Side-chain substitutions in a minibinder against a cystatin domain-containing protein

The target is a cystatin domain-containing protein from Burkholderiaceae.

Target sequence: MKRALFALALAAPGVCVAKLPAGLPCPSWPTNIAEVALKNAKIVDIADLDESKTQAQPIAIQQIGKDLYRQVYSITFHSKSGKTFHVITVNNASSEECSMSDVTVYQASKIPE

Starting minibinder sequence: GIDRFALLPLSPSGGPVDEEKLLKIAEEVKRTIINFARETFGIKEENIEIFVFLSRKDELEAEN

Backbone model:
């Protein structure tokens, strides 16, 4: 499974069919938490981000229980000066609640050779 | 050579991080992180090492 995009499938009677609820993916909560984490770590000033350029993409969503999903997002923040900051977030969500757990935040970078 | 990819855990509250939990979570999603690194930074999959640094000081020492 090379692409992590969910596929909508018709529910079949008498068969357990896995499908993502309409409330997933829910990137706004992890994105807000990641932004706060960058600012609190003094990596970027609150006024330096161009929020209109922020990109958040689900890179994995895994069902881990009844109506409980682990989400992994790739989030790219852009400074007004043209710098980029790559972040990975991990959190749990349900069909009704995007904040079923704390958001784990990693700043991601390639280590120079 | 080997391409190296760094993960630096950040605390949303600005307080201390739970080091054991963060290392466990990174290991559980390692395959996803490798695919992200390959696609975002053009790193070949067979040459990726993932490092979880607990501080910026440790990351800088690895770069030098």
């Amino acid at each position: 499974m090379k692409r992590a995009l969910f596929a909508l499938a018709l529910a079949a009677p008498g068969v357990c069919v896995a499908k993502l609820p309409a409330g997933l993916p829910c990137p706004s909560w992890p994105t807000n938490i990641a932004e706060v984490a960058l600012k609190n770590a003094k990596i970027v000033d609150i006024a330096d981000l161009d929020e209109s350029k922020t990109q958040a993409q689900p890179i994995a969503i895994q069902q881990i229980g009844k109506d409980l999903y682990r989400q992994v997002y790739s989030i790219t923040f852009h400074s007004k000066s043209g710098k980029t900051f790559h972040v990975i977030t991990v959190n749990n969500a349900s069909s009704e609640e995007c904040s079923m757990s704390d958001v784990t935040v990693y700043q991601a970078s390639k280590i120079p050779e | 050579g080997i391409d190296r990819f760094a993960l630096l855990p950040l605390s949303p509250s600005g307080g201390p991080v739970d080091e054991e939990k963060l290392l466990k979570i990174a290991e559980e999603v390692k395959r996803t992180i490798i695919n992200f690194a390959r696609e975002t930074f053009g790193i070949k999959e067979e040459n990726i090492e993932i490092f979880v640094f607990l501080s910026r000081k440790d990351e800088l020492e690895a770069e030098n």

All structures and binding effects described here are computed predictions, and none has been measured.

1. With the substitution E63->W, the design comes out far ahead of the starting binder in the prediction. E63, in the binder's second helix, only grazes target I111 and P112, whereas tryptophan rests against both. A broad indole ring probably suits these nonpolar side chains better than a carboxylate, which is costly to remove from water. Elsewhere, binder F5 shifts from target A108 and S109 to K110, and binder R56 gains a hydrogen bond to target Q107. This becomes the working design.

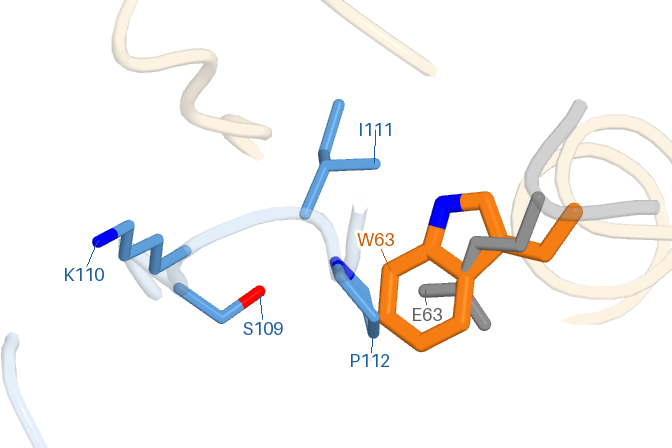
Binder E63->W beside target S109, K110, I111 and P112, with the old side chain in gray, the new one in orange and target residues in blue. These views use one predicted model apiece and draw its polar contacts as dashes; the text goes by what most predictions agree on, which may be fewer bonds.

2. The design with L8->I/L22->V ranks higher than the working design and replaces it. Position 8, in the binder's first strand, keeps its main-chain hydrogen bond to target Q107. In the first helix, V22 preserves the backbone hydrogen bond to target Y106 and now also lies against that residue, although binder E59 loses its hydrogen bond to target S109 and binder W63 draws away from target P112. A closer fit at the tyrosine may help, but neither substitution is tested alone.

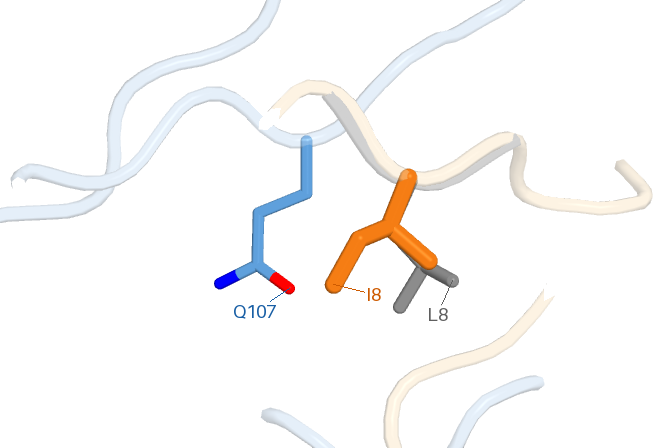
Binder L8->I next to target Q107.

3. D3->S/R4->H/I33->F/E59->Q leaves the ranking about where it was, and the working design stays. Serine gives up the salt bridge from binder D3 to target K110, but also removes a negative charge near target E113, so the two effects may cancel. Binder H4 keeps the backbone pairing and packing that arginine makes with target I111, and binder F33 meets target I88 as isoleucine does. Position 59 remains at the margin of the interface.

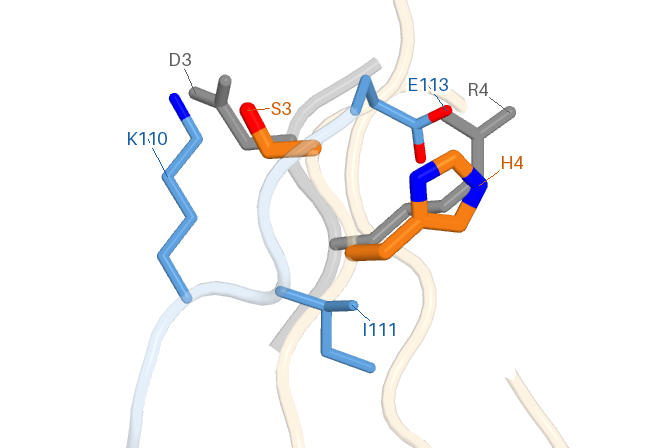
Binder R4->H and D3->S with target K110, I111 and E113.

4. A6->W/I8->A ranks far lower and is set aside. Both strand positions keep their backbone hydrogen bonds, to target S109 and Q107 respectively, and W6 lies against target I111 as alanine does. Binder R56, however, loses its hydrogen bond to target Q107. The contacts say little about so large a drop. Tryptophan may be too bulky for position 6, or alanine may support the strand less well than isoleucine at position 8.

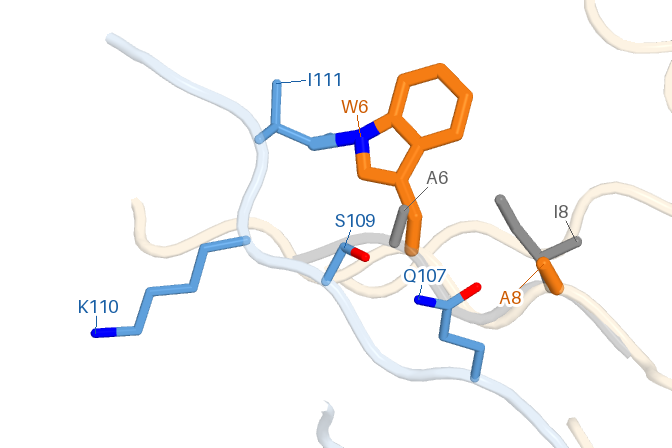
Binder A6->W and I8->A alongside target Q107, S109, K110 and I111.

5. Carrying F5->T/P9->Q/G14->E/W63->F, the design falls far behind in the prediction and is not kept. The binder can no longer be placed reliably on the target, so its new contacts are unknown. In the working design, F5 lies against target K110, P9 against target Y106 and W63 against target I111, while G14 brushes target N40. Exchanging nonpolar rings for polar side chains could weaken several of these contacts together, and replacing proline and glycine could alter the backbone's shape.

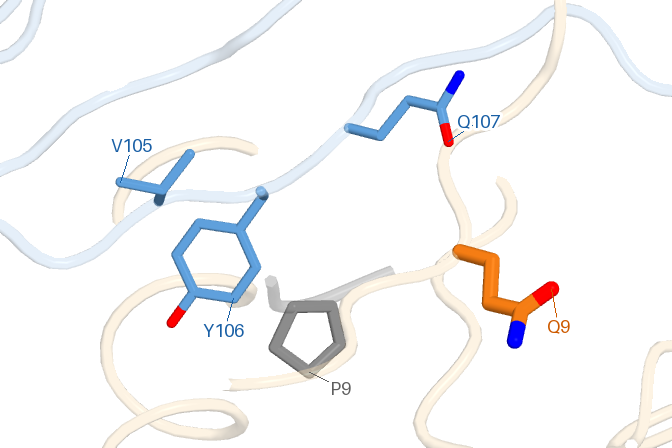
Binder P9->Q near target V105, Y106 and Q107, with the variant superimposed on the working design's pose.

6. S11->Y/K21->G/V22->F/V29->W ranks far worse than the working design. Binder V29 only skims target I88, V90 and Y106, whereas W29 reaches target A60, Q62, R70 and V72, and F22 adds packing with target T104. Positions 11 and 21 lose their light contacts, and binder T32 parts from target V72. The added bulk may disturb how the first helix sits, and glycine may destabilize that helix. New contacts evidently do not guarantee better predicted binding.

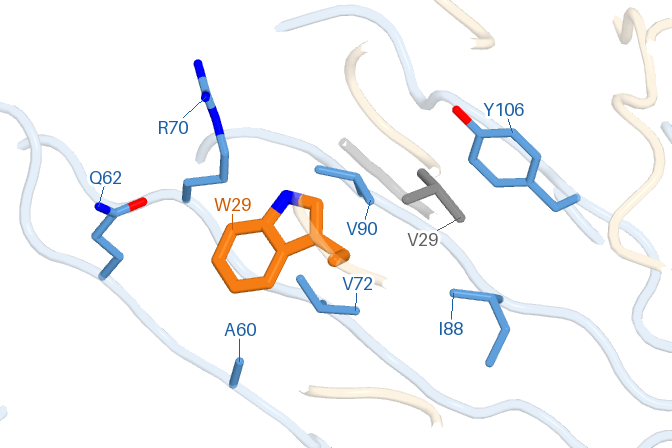
Binder V29->W among target A60, Q62, R70, V72, I88, V90 and Y106.

7. On its own, A6->E puts the design far behind in the prediction. Glutamate keeps alanine's backbone pairing with target S109 and its contact with target I111, and even adds a hydrogen bond and packing at S109. The likely cost is fitting a larger, charged group beside the nonpolar I111, where a hydrogen bond may not repay the loss of surrounding water. Together with design 4, this suggests that position 6 needs a small side chain, and alanine stays.

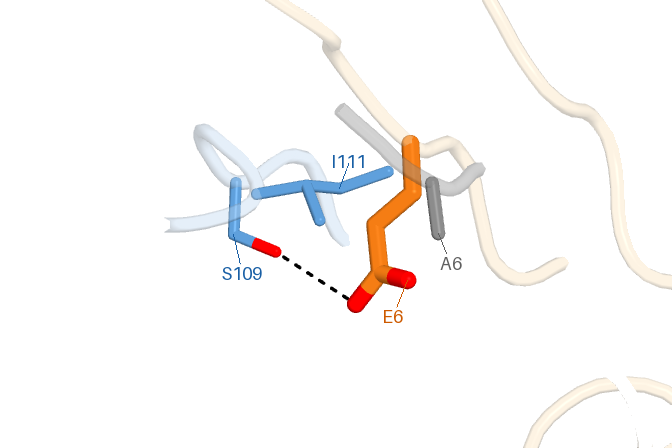
Binder A6->E with target S109 and I111, the earlier binder superimposed on the new pose.

8. The pair L7->F/E28->K ranks lower and is not carried forward. Binder F7 retains leucine's contacts with target Y106 and A108 and extends to target I88. In the first helix, lysine replaces the salt bridge between binder E28 and target R70 with a close approach of positive charges. That repulsion is the most evident liability, though a cost from the larger ring at position 7 cannot be excluded.

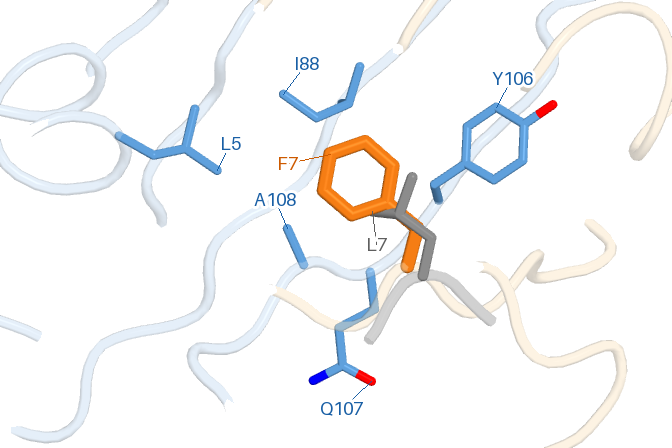
Binder L7->F amid target L5, I88, Y106, Q107 and A108.

9. With R4->V/L10->F/I25->L/F36->H, the design ranks far lower than the working design. Binder V4 still pairs with target I111, and F10 meets the same target residues as leucine: A37, L38, I43, V105 and Q107. Binder L25 keeps target T104 but loses V90 and Y106, while H36 keeps target I59 and trades Q57 for packing and a hydrogen bond at S74. Thinner nonpolar packing under the helix and crowding at position 10 are both plausible causes, and this design cannot separate them.

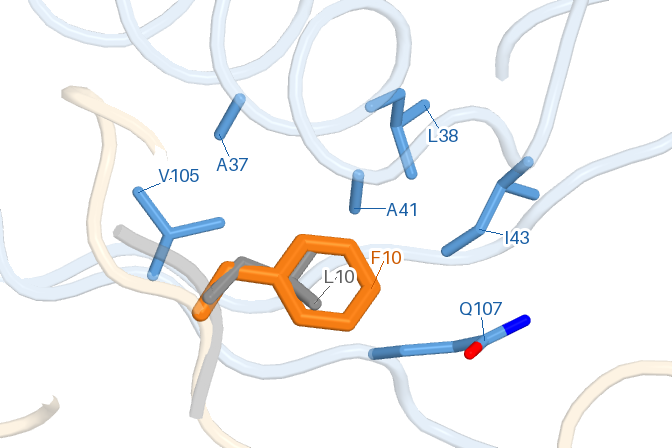
Binder L10->F surrounded by target A37, L38, A41, I43, V105 and Q107.

10. R4->K/L7->N comes out far behind in the prediction and is dropped. No dependable binding arrangement emerges for this variant. In the working design, R4 pairs with target I111 through its backbone, and L7 lies on target Y106 and A108. Lysine conserves the charge at a position that accepts histidine in design 3, so suspicion falls mainly on asparagine, which would put a polar amide against a largely nonpolar surface.

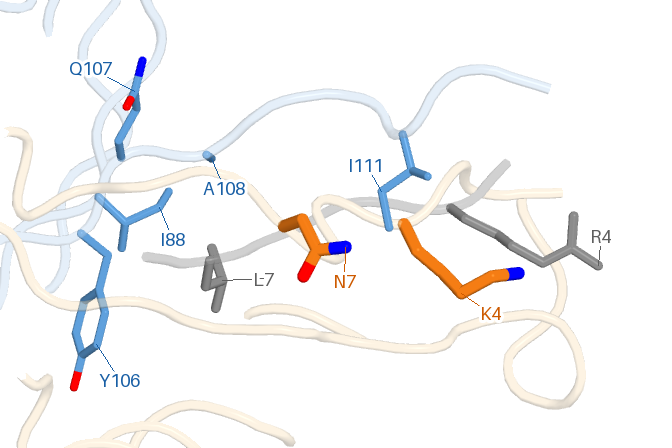
Binder R4->K and L7->N near target I88, Y106, Q107, A108 and I111, with the variant overlaid on the working design's pose.

11. D3->H/I8->L/T32->A/E59->F ranks better and becomes the working design. Where binder E59 only grazes target S109 and I111, F59 settles against target Q107 and A108. H3 exchanges the salt bridge to target K110 for a hydrogen bond and packing, and removes the like charge near target E113. A32 keeps threonine's contacts with target I59 and V72, and the restored L8 keeps the backbone bond to target Q107. Binder A62 gains contact with target I111, while binder V22 loses its packing with target Y106 and binder R56 its hydrogen bond to target Q107. The new aromatic contact and the relief of repulsion may both contribute, but neither is isolated.

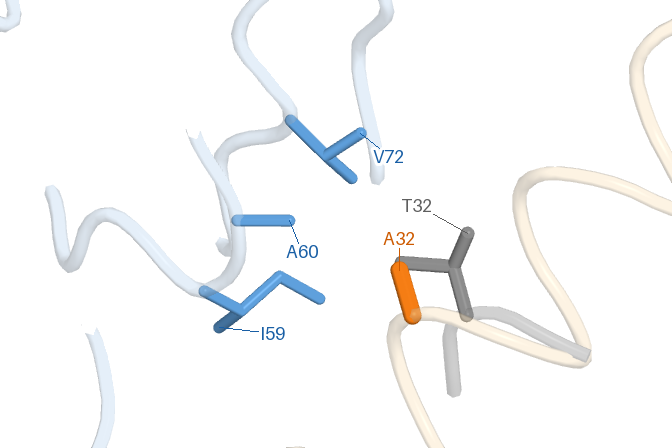
Binder T32->A facing target I59, A60 and V72.

12. The single substitution E39->M ranks worse than the new working design, so glutamate is retained. Neither side chain at this first-helix position makes a lasting contact with the target. Other contacts shift: binder V29 moves from target I88 and Y106 to V72 and V90, and binder A32 loses target I59. Direct contacts do not explain the result, which may reflect a change in the helix's seating or the binder's charge.

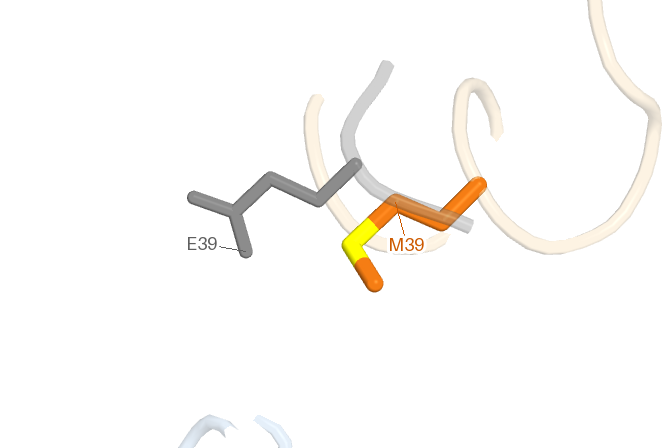
Binder E39->M, with the earlier binder overlaid on the new pose and no target residue near enough to draw.

13. L8->F comes out about level in the prediction and is not adopted. Like leucine and isoleucine, phenylalanine holds target Q107 through a main-chain hydrogen bond, which may be why these sizeable nonpolar side chains are all accommodated. The second helix changes partners, with binder F59 leaving target Q107 and A108 to join binder W63 on target I111, at no evident net gain.

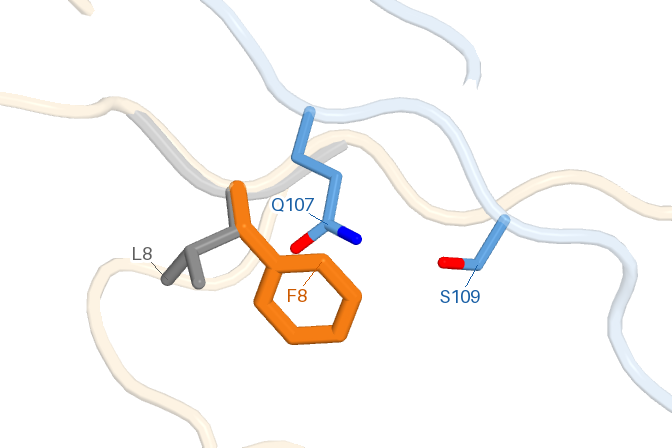
Binder L8->F beside target Q107 and S109.

14. The design bearing F5->D/I33->H ranks lower and is set aside. Binder F5 rests against target K110, whereas aspartate only skims S109, K110 and I111 and forms no salt bridge with the lysine. Binder H3 also loses its packing there, and binder position 33 remains in marginal contact with the target. Lost nonpolar cover over K110 could matter, as could the effect of two more polar residues on the binder's own fold.

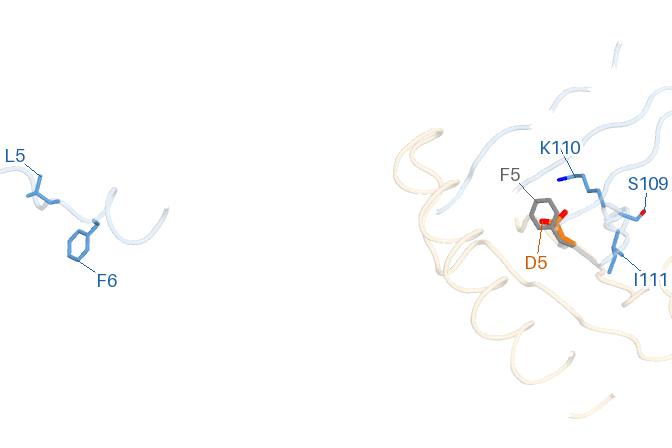
Binder F5->D with target L5, F6, S109, K110 and I111.

15. L7->I/W63->I ranks about the same as the working design, which is retained. Binder I7 reproduces leucine's contacts with target Y106 and A108. Binder W63 lies against target S109 in this background, and isoleucine does likewise. Both positions appear to accept another nonpolar shape, so the gain in design 1 may owe more to replacing glutamate with a hydrophobic residue than to the indole ring itself.

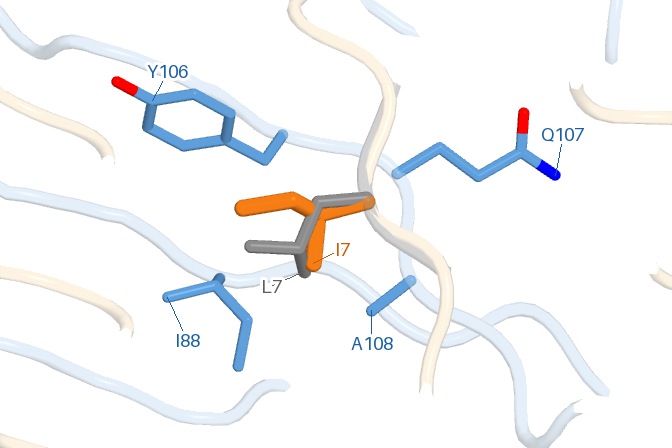
Binder L7->I near target I88, Y106, Q107 and A108.

16. With F5->L/F36->L, the prediction is essentially a tie, and the working design stands. Binder L5 makes only glancing contact with target K110, and L36 keeps target I59 while giving up Q57. Neither aromatic ring seems essential. Since packing with K110 fades here much as in design 14, that loss alone is unlikely to explain the earlier drop, and the polarity of the residues introduced there is the better candidate.

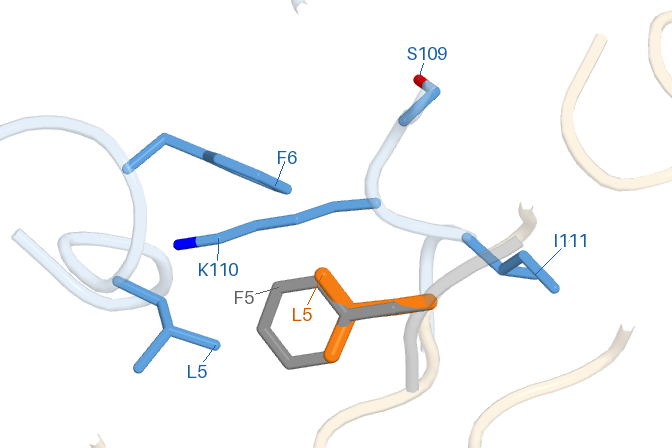
Binder F5->L alongside target L5, F6, S109, K110 and I111.

17. L10->F/F59->D comes out behind in the prediction and is not kept. Binder F10 preserves the backbone bond to target V105 and the contacts with I43 and Q107, but trades packing with A37, L38 and V105 for A41. D59 abandons target Q107 and A108 and merely brushes P112, and binder H3 loses its hold on target K110. Either substitution could be responsible: the rigid ring may fit leucine's pocket poorly, and aspartate cannot supply phenylalanine's nonpolar surface.

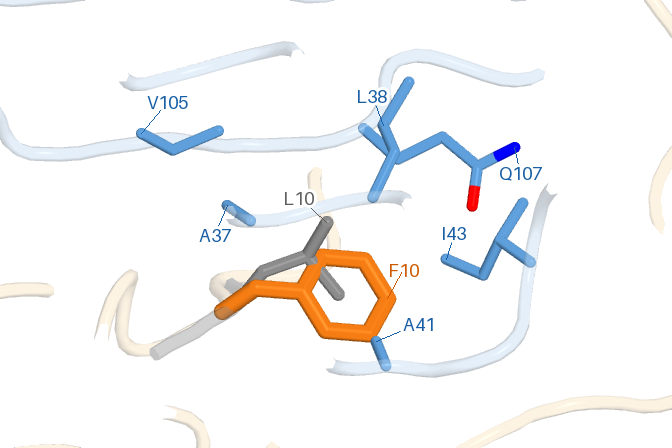
Binder L10->F among target A37, L38, A41, I43, V105 and Q107.

18. I25->E/A37->L/L60->K/W63->I ranks on a par with the working design and does not replace it. Binder I25 lies across target V90, T104 and Y106. Glutamate loses V90 and Y106 but forms a hydrogen bond to T104 and a salt bridge with target R70, so polar partners may compensate for the lost packing. Binder positions 37 and 60 make no persistent target contact before or after, and I63 again stands in for tryptophan at target S109.

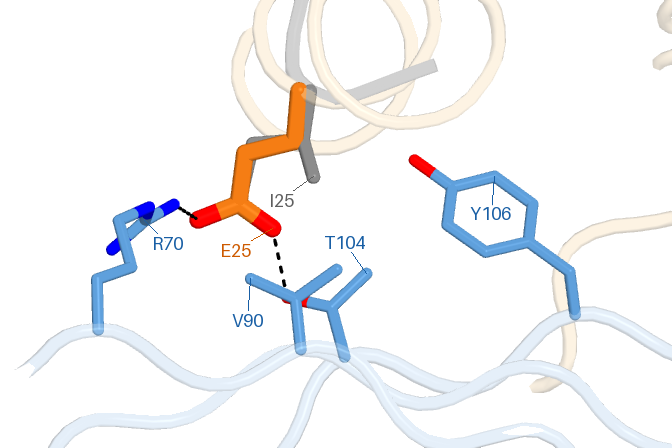
Binder I25->E with target R70, V90, T104 and Y106.

19. A6->S/K21->G/E28->W/F59->N ranks worse, leaving the working design unchanged. Binder S6 keeps its backbone bond to target S109 but loses I111, while G21 and N59 have no sustained contact with the target. W28 lies against target Q62, R70 and V72 and hydrogen bonds to Q62, at the price of the salt bridge with R70. These new contacts apparently fail to offset the combined losses, though no single substitution can be blamed.

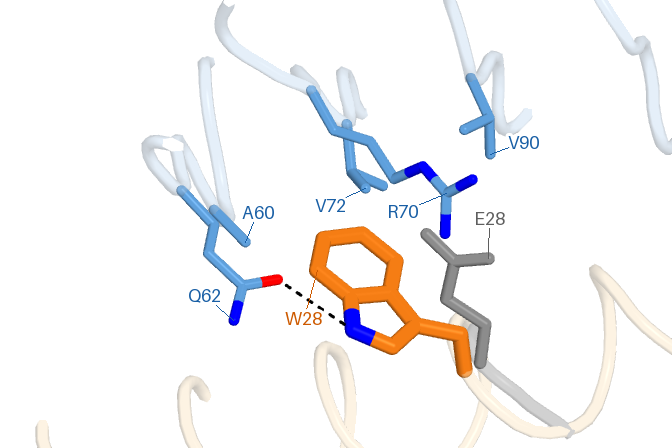
Binder E28->W beside target A60, Q62, R70, V72 and V90.

The best design overall is design 11, which ranks far higher than the starting binder and has a confidently predicted interface. It differs from the start by D3->H/L22->V/T32->A/E59->F/E63->W.

Final sequence: GIHRFALLPLSPSGGPVDEEKVLKIAEEVKRAIINFARETFGIKEENIEIFVFLSRKDFLEAWN

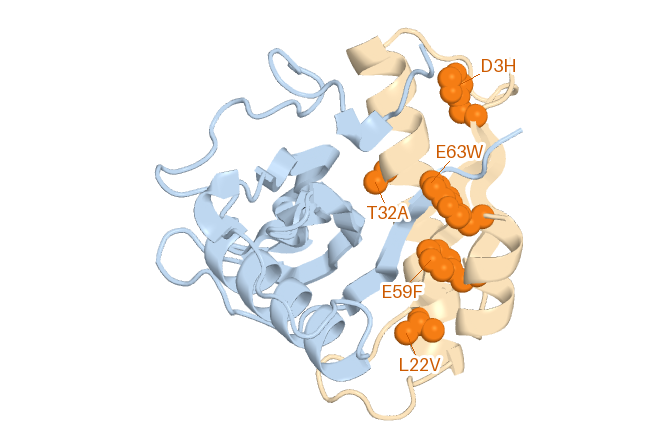
The whole final complex, with the target in pale blue, the binder in pale orange and side chains that differ from the start as orange spheres.

Against this target, the predictions favor a binder strand and adjoining loop that pair through the backbone at positions 4, 6, 8 and 10 with target I111, S109, Q107 and V105. Along this stretch they favor alanine at 6, leucine or isoleucine at 7 against target Y106 and A108, and leucine at 10 in the pocket formed by target A37, L38, I43 and V105. Binder positions 5 and 8 accept more than one sizeable nonpolar residue, and positions 3 and 4 tolerate the loss of their charges.

In the binder's first helix, the favored pattern is modest nonpolar side chains at 22, 29 and 32, phenylalanine or leucine at 36 against target I59, and glutamate at 28 opposite target R70. Position 25 takes isoleucine, or apparently a glutamate that reaches the same arginine. In the second helix, the predictions favor hydrophobic residues at 59 and 63 over the target's last strand, with the clearest evidence at 63.

The substitutions most clearly disfavored are glutamate at binder position 6 and, for less evident reasons, methionine at 39. Designs with several substitutions also argue, less directly, against polar residues at 5 and 7, aspartate or asparagine at 59, phenylalanine at 10, glycine at 21, tryptophan at 6 or 29, and loss of the negative charge at 28.